User: The target is a bacterial HTH cro/C1-type domain-containing protein.

Target sequence: MKNSIKVERARHDLTQEALAERLGVSRQTINSMEKGKYVPSTVLALKLADVFGVGVEALFALEESDWQKG

Starting antibody Fv, numbered sequentially along each chain: VH: EVQLVQSGAEVKKPGESLKISCKGSGYTSTRVFIGWVRQMPGKGLEWMGIIHIYYGDIRYSPSFQGQVTISADKSITTAYLQWSSLKASDTAMYYCARSVYFGYFDYWGQGTLVTVSS VL: DIVMTQTPLSSPVTLGQPASISCRSSQSLELGFGYTGLSWLQQRPGQPPRLLIYDASNRFSGVPDRFSGSGAGTDFTLKISRVEAEDVGVYYCMQSLKYPWTFGGGTKVEIK

Model: All structures and binding effects here are computed, and only experiments could confirm them.

User: What happens with VH Gly103→Tyr and VL Tyr99→Lys?

Model: This mutant is predicted to bind far worse than the start, which remains the template. VH Gly103, in CDR-H3, only grazes target Arg11, while VL Tyr99, in CDR-L3, rests against target His12 and Asp13. The mutant cannot be placed reliably on the target, so crowding by the new tyrosine and loss of the old one are only possible explanations.

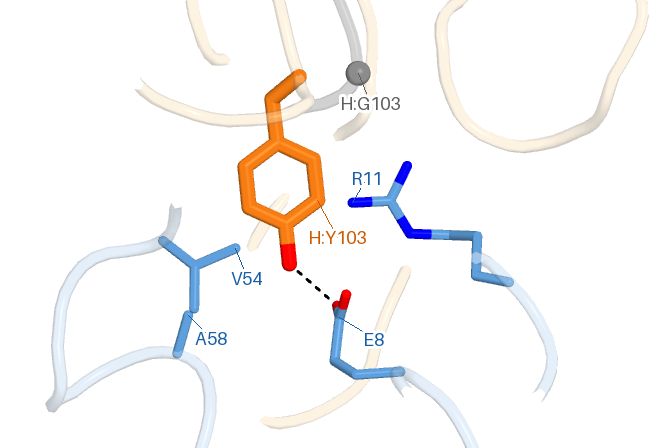
VH Gly103→Tyr near target Glu8, Arg11, Val54 and Ala58, with the old side chain gray, the new one orange and target residues blue. In every panel, a dashed line is a polar contact in that particular model; the description keeps to bonds found in a majority of the models.

User: How about VL Leu31→Phe with VL Leu97→Gly?

Model: Predicted binding is weaker. In CDR-L1, the phenylalanine lies against target Arg11 as the leucine does, and VL position 97, in CDR-L3, barely reaches that arginine with either residue. The contacts do not explain the decline.

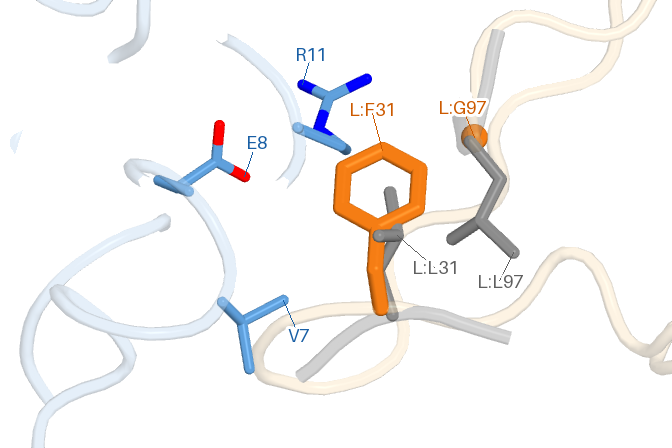
VL Leu31→Phe and Leu97→Gly with target Val7, Glu8 and Arg11.

User: And VL Gly32→Pro?

Model: It is predicted to bind better and becomes the template. The glycine in CDR-L1 has no lasting contact with the target, whereas proline sits against target Ser4 and Val7, although neighboring VL Phe33 gives up its own contact with that serine. The proline ring probably helps by offering nonpolar surface to the valine, and it may also stiffen the loop.

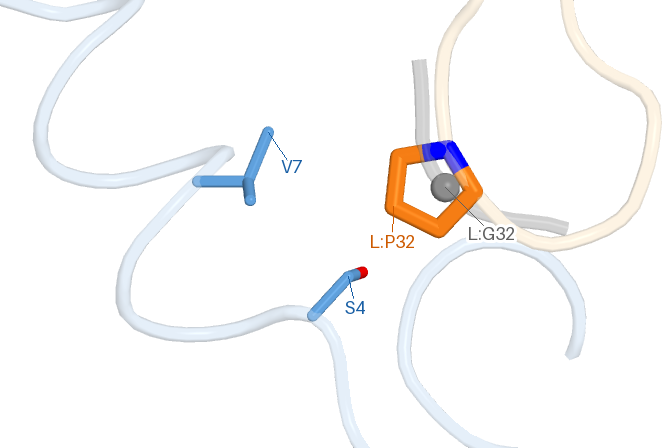
VL Gly32→Pro beside target Ser4 and Val7.

User: What do VL Leu97→Phe and VL Tyr99→Arg do?

Model: They make predicted binding much weaker. The arginine forms a salt bridge with target Asp13, but the tyrosine's packing against target His12 and Asp13 is gone. VL Phe97 remains marginal to target Arg11, and VL Ser96 loses a hydrogen bond to that residue. The new charge pair apparently cannot cover these losses.

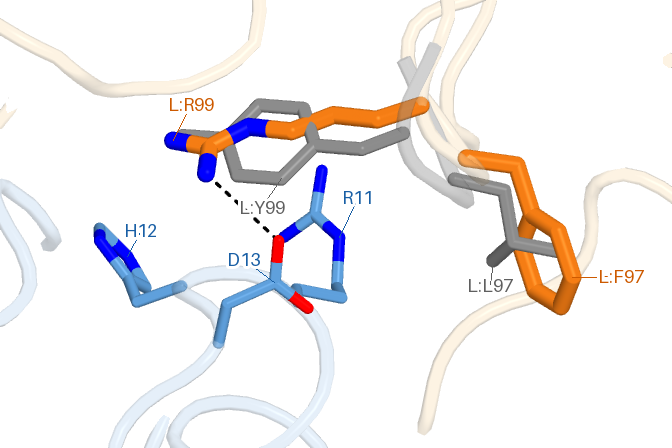
VL Tyr99→Arg and Leu97→Phe with target Arg11, His12 and Asp13.

User: What about VH Val100→Gln plus VL Pro32→Ile?

Model: The pair is predicted to bind far worse. Isoleucine keeps proline's contacts with target Ser4 and Val7, and VL Phe33 regains the serine. In CDR-H3, glutamine just brushes target Gly53, as valine does. These contacts leave the drop unexplained, though a change in loop shape or rigidity is possible.

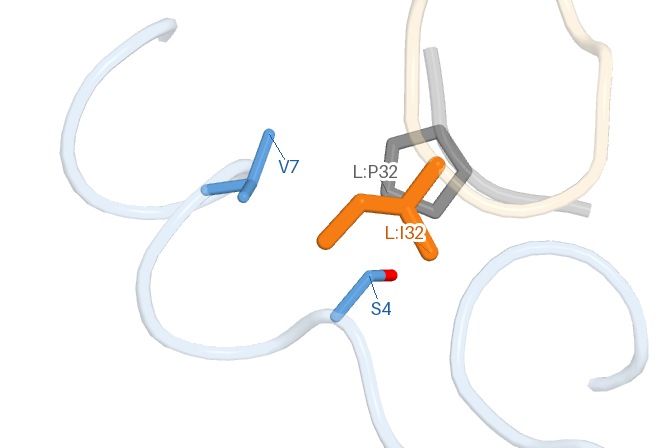
VL Pro32→Ile beside target Ser4 and Val7.

User: Suppose the swaps are VL Phe33→Leu and VL Leu97→Ala?

Model: Predicted binding is much weaker. VL Phe33, in CDR-L1, spans two stretches of the target, Lys2 to Asn3 and Ala58 to Ala61, and the smaller leucine holds only the second. VL position 97 still skims target Arg11. Hydrogen bonds also disappear between VH Arg59 and the target Asp13 backbone, and between VL Ser96 and target Arg11, so the disturbance seems to spread.

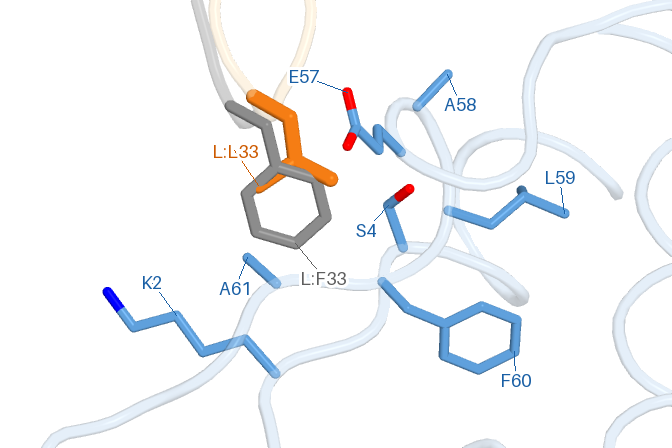
VL Phe33→Leu among target Lys2, Ser4 and Glu57 through Ala61.

User: How does VH Val100→Gly with VH Phe102→His fare?

Model: This mutant is predicted to bind far worse. VH Phe102, in CDR-H3, nestles against target Arg11, His12 and Gly53, with a hydrogen bond between its backbone and the glycine's. The more polar histidine instead meets target Ala58, while VH position 100 stays at the fringe of target Gly53.

Elsewhere, VH Tyr101 gains target Gly55, VL Tyr99 leaves target Asp13, and a hydrogen bond to target Arg11 passes from VL Ser96 to the VL Leu97 backbone. This suggests a shifted pose, which a lost anchor or a looser loop could cause.

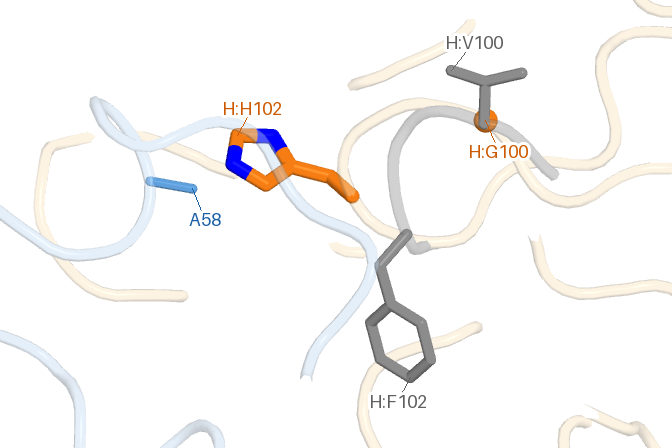
VH Phe102→His and Val100→Gly near target Ala58, with the old binder laid onto the new pose.

User: And VH Tyr55→Asn together with VL Leu31→Thr?

Model: Binding is predicted to be far weaker. In the template, VH Tyr55 of CDR-H2 leans on target Arg22 and Val51, and VL Leu31 on target Arg11. Both replacements are smaller and polar, so they may cover these surfaces poorly, but the mutant's pose is too uncertain to tell.

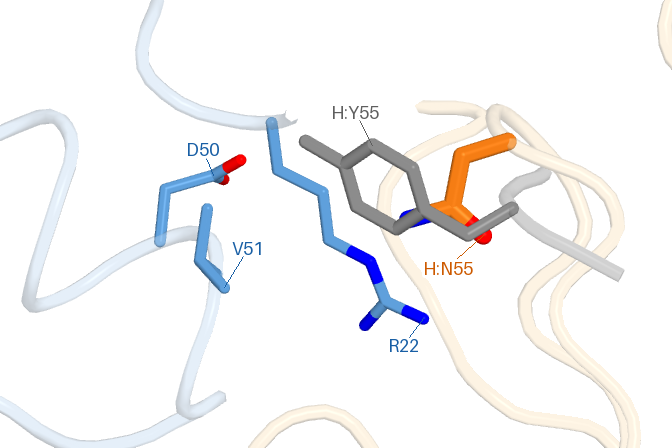
VH Tyr55→Asn with target Arg22, Asp50 and Val51.

User: What comes of VL Gly37→Ala and VL Phe60→Ala?

Model: Predicted binding is stronger, and both swaps join VL Pro32 in the template. VL Gly37, in CDR-L1, has no stable target contact, and alanine there only just reaches target Arg11. VL position 60, in CDR-L2, makes no steady contact before or after. The benefit may be indirect, and neither swap can be credited alone.

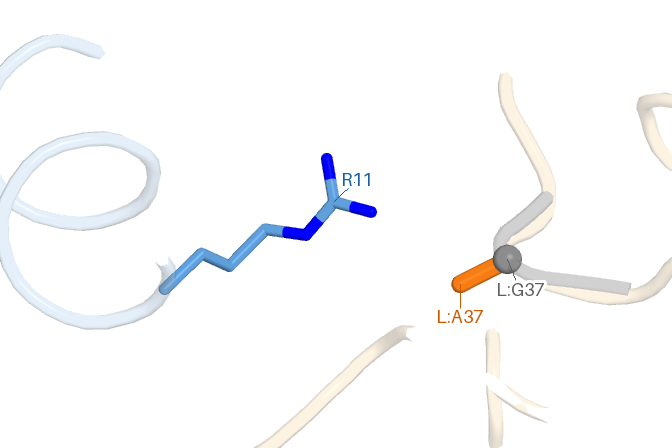
VL Gly37→Ala near target Arg11.

User: How about VH Arg31→Asn and VL Tyr35→His?

Model: The mutant is predicted to bind worse. In CDR-H1, asparagine touches target Asp50 and Gly53 but lacks the charge for arginine's salt bridge to that aspartate. In CDR-L1, histidine loses tyrosine's hold on target Glu57 and Ala58.

The surroundings rearrange too. VH Phe102 leaves target His12 and Gly53, and VH Tyr101 takes over its backbone hydrogen bond. VH Phe33 gains target Phe52, and VH His52 bonds to the target Asp50 backbone, apparently without making up the difference.

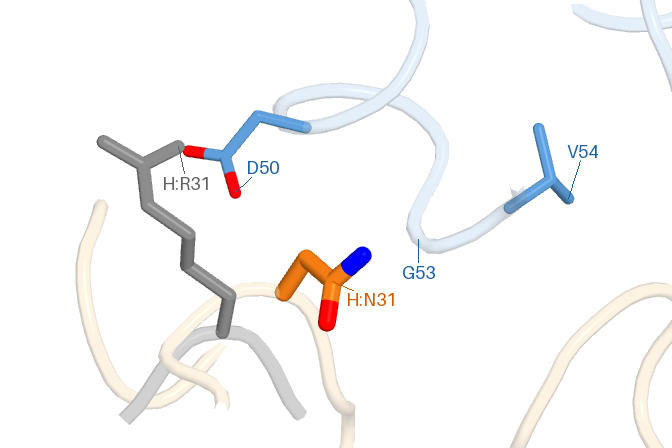
VH Arg31→Asn near target Asp50, Gly53 and Val54, with the old binder laid onto the new pose.

User: What does VL Phe33→Leu do by itself?

Model: It weakens predicted binding. Leucine keeps target Lys2, Leu59, Phe60 and Ala61 but loses Asn3 and Ala58, and VH Phe102 no longer lies against target Gly53. As a lone swap, it suggests that being hydrophobic is not enough here, and that a broad, flat ring fills the site better.

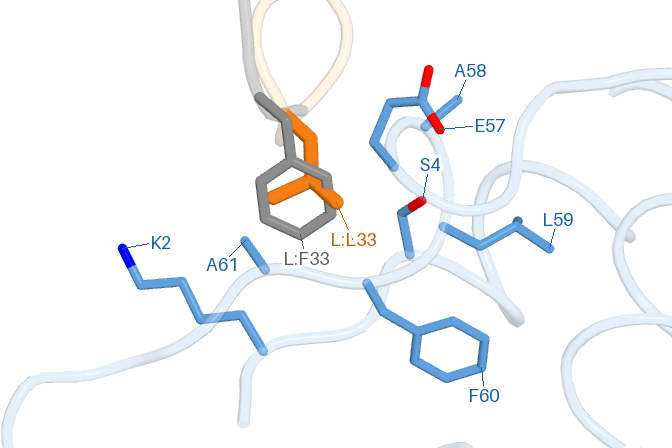
VL Phe33→Leu with target Lys2, Ser4 and Glu57 through Ala61.

User: And VL Pro32→Gln with VL Tyr99→Glu?

Model: This pair is predicted to bind much worse. Glutamine retains target Ser4 but not Val7. Glutamate abandons target His12 and Asp13 and hardly meets Arg11. VH Arg59 also loses its salt bridge, hydrogen bond and packing with target Asp13, turning instead to target His12 and its backbone. An acid placed near that aspartate may repel it, though the loss of proline could matter too.

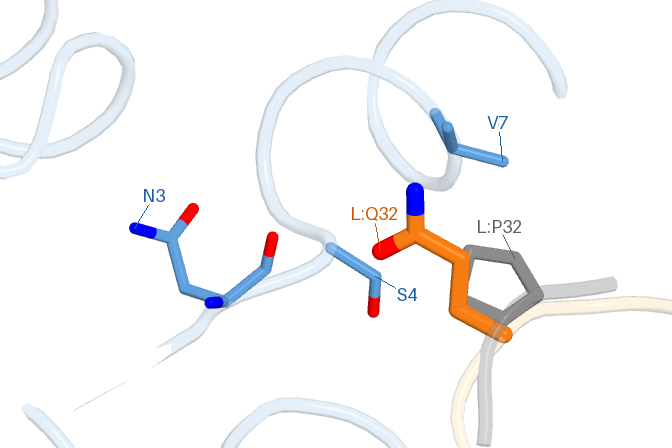
VL Pro32→Gln beside target Asn3, Ser4 and Val7.

User: What is the effect of VH Tyr55→Phe and VH Tyr101→Asp?

Model: Predicted binding is weaker. Phenylalanine preserves the contacts with target Arg22 and Val51, but it has no hydroxyl, and the hydrogen bond to target Asp50 goes. In CDR-H3, VH Tyr101 lightly touches target Gly53, Val54 and Gly55, and aspartate brushes only the first. The missing bond is a plausible cause, but so is the added charge.

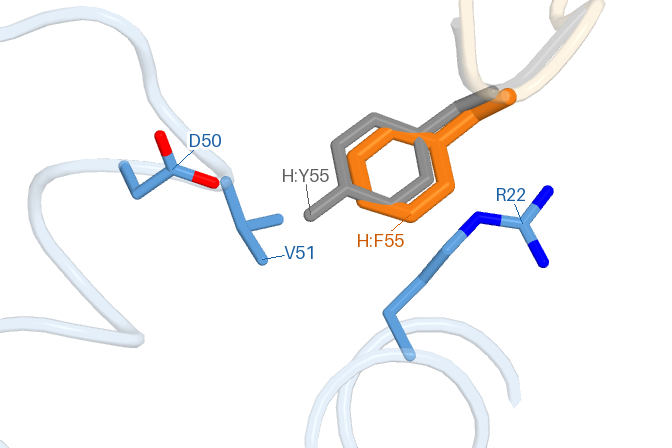
VH Tyr55→Phe with target Arg22, Asp50 and Val51.

User: What if VH Tyr101→Gln accompanies VL Phe33→Leu?

Model: That mutant is predicted to bind worse. Leucine holds target Leu59 through Ala61 while losing Lys2, Asn3 and Ala58, and glutamine keeps only a faint contact with target Gly53. Since the leucine alone brings a broadly similar decline, there is no clear sign of what the glutamine contributes.

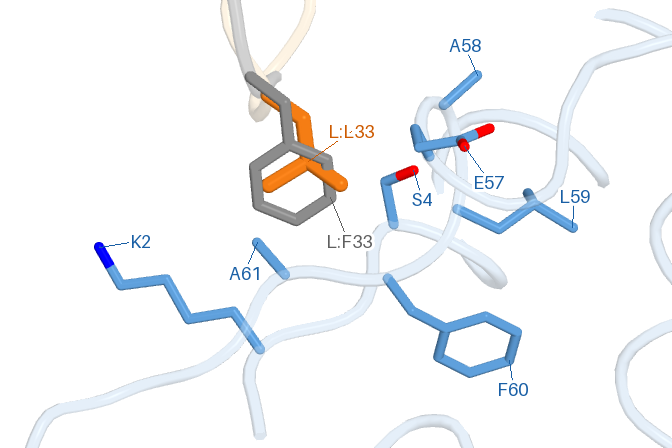
VL Phe33→Leu amid target Lys2, Ser4 and Glu57 through Ala61.

User: How do VH Tyr55→Leu and VH Gly103→Gln fare?

Model: Predicted binding is far weaker. Leucine keeps target Val51 but loses both the contact with target Arg22 and the hydrogen bond to Asp50. Glutamine, like glycine, scarcely touches target Arg11. VH Arg31 picks up target Ala49 and VH Phe33 picks up target Phe52 and Gly53, while VH Phe102 slips off that glycine and VL Tyr35 off target Glu57. Losing the ring, adding bulk in CDR-H3, or both may be responsible.

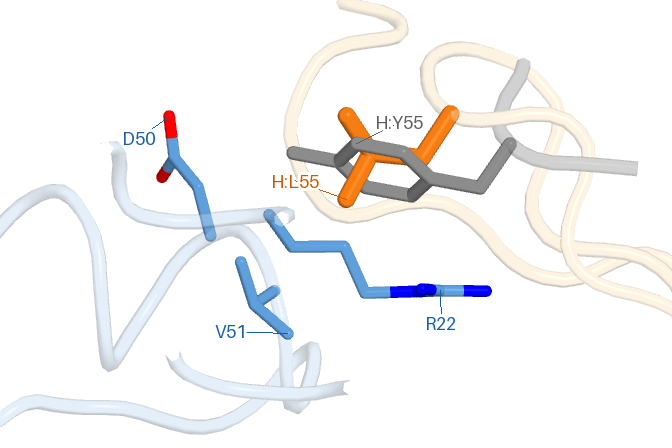
VH Tyr55→Leu with target Arg22, Asp50 and Val51.

User: What about VH Ile58→Thr and VH Asp106→Glu?

Model: The mutant is predicted to bind better and becomes the template. Neither position, in CDR-H2 and CDR-H3 respectively, has a steady target contact before or after. However, VH Tyr101 gains a hydrogen bond to the backbone of target Gly55. One or both swaps may adjust how the loops sit.

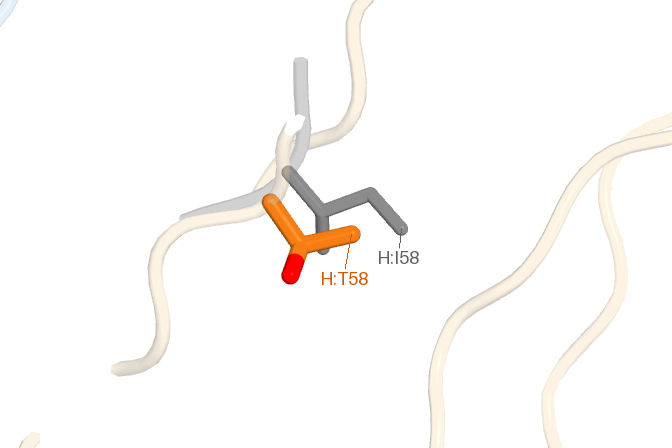
VH Ile58→Thr, with no target residue close enough to be drawn.

User: Which design is best overall?

Model: The one carrying VH Ile58→Thr and Asp106→Glu with VL Gly32→Pro, Gly37→Ala and Phe60→Ala. It is predicted to bind far better than the start, and its interface is modelled with confidence.

Its sequence: VH: EVQLVQSGAEVKKPGESLKISCKGSGYTSTRVFIGWVRQMPGKGLEWMGIIHIYYGDTRYSPSFQGQVTISADKSITTAYLQWSSLKASDTAMYYCARSVYFGYFEYWGQGTLVTVSS VL: DIVMTQTPLSSPVTLGQPASISCRSSQSLELPFGYTALSWLQQRPGQPPRLLIYDASNRASGVPDRFSGSGAGTDFTLKISRVEAEDVGVYYCMQSLKYPWTFGGGTKVEIK

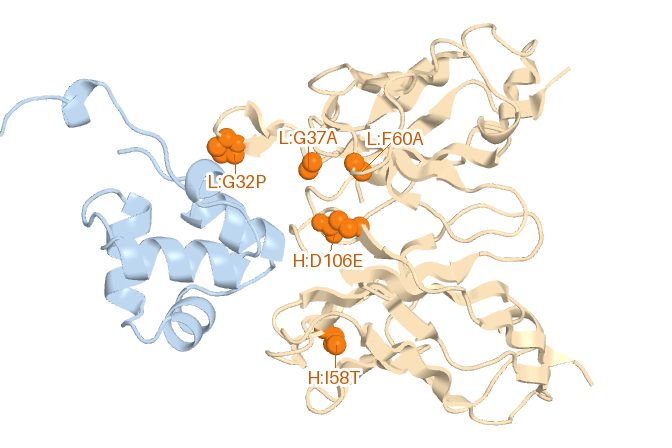
The whole final complex, with the target pale blue, the binder pale orange and side chains that differ from the start as orange spheres.

User: What does this target want from a binder?

Model: The predictions favor aromatic side chains at several sites. The clearest case is VL Phe33, bridging the target's N-terminal residues and its Ala58 to Ala61 stretch. Paired swaps give less direct support to VH Phe102 on target Arg11, His12 and Gly53, VL Tyr99 on target His12 and Asp13, VH Tyr55 on target Arg22, and VL Tyr35 on target Glu57 and Ala58.

Around these rings, the best model pairs opposite charges: VH Arg31 with target Asp50, VH Asp57 with target Arg22, and VH Arg59 with target Asp13. Target Arg11 is met by VL Leu31 and the backbone of VL Ser96. Proline is favored at VL position 32, against target Ser4 and Val7, and swaps outside the direct contacts can also strengthen predicted binding.

The predictions argue against trading the interface phenylalanines and tyrosines for smaller or charged residues, even when a new salt bridge results. They also suggest keeping VH Gly103, VH Val100 and VL Leu97 despite their slight contacts, since every mutant altering one is predicted to bind worse, although always alongside another swap.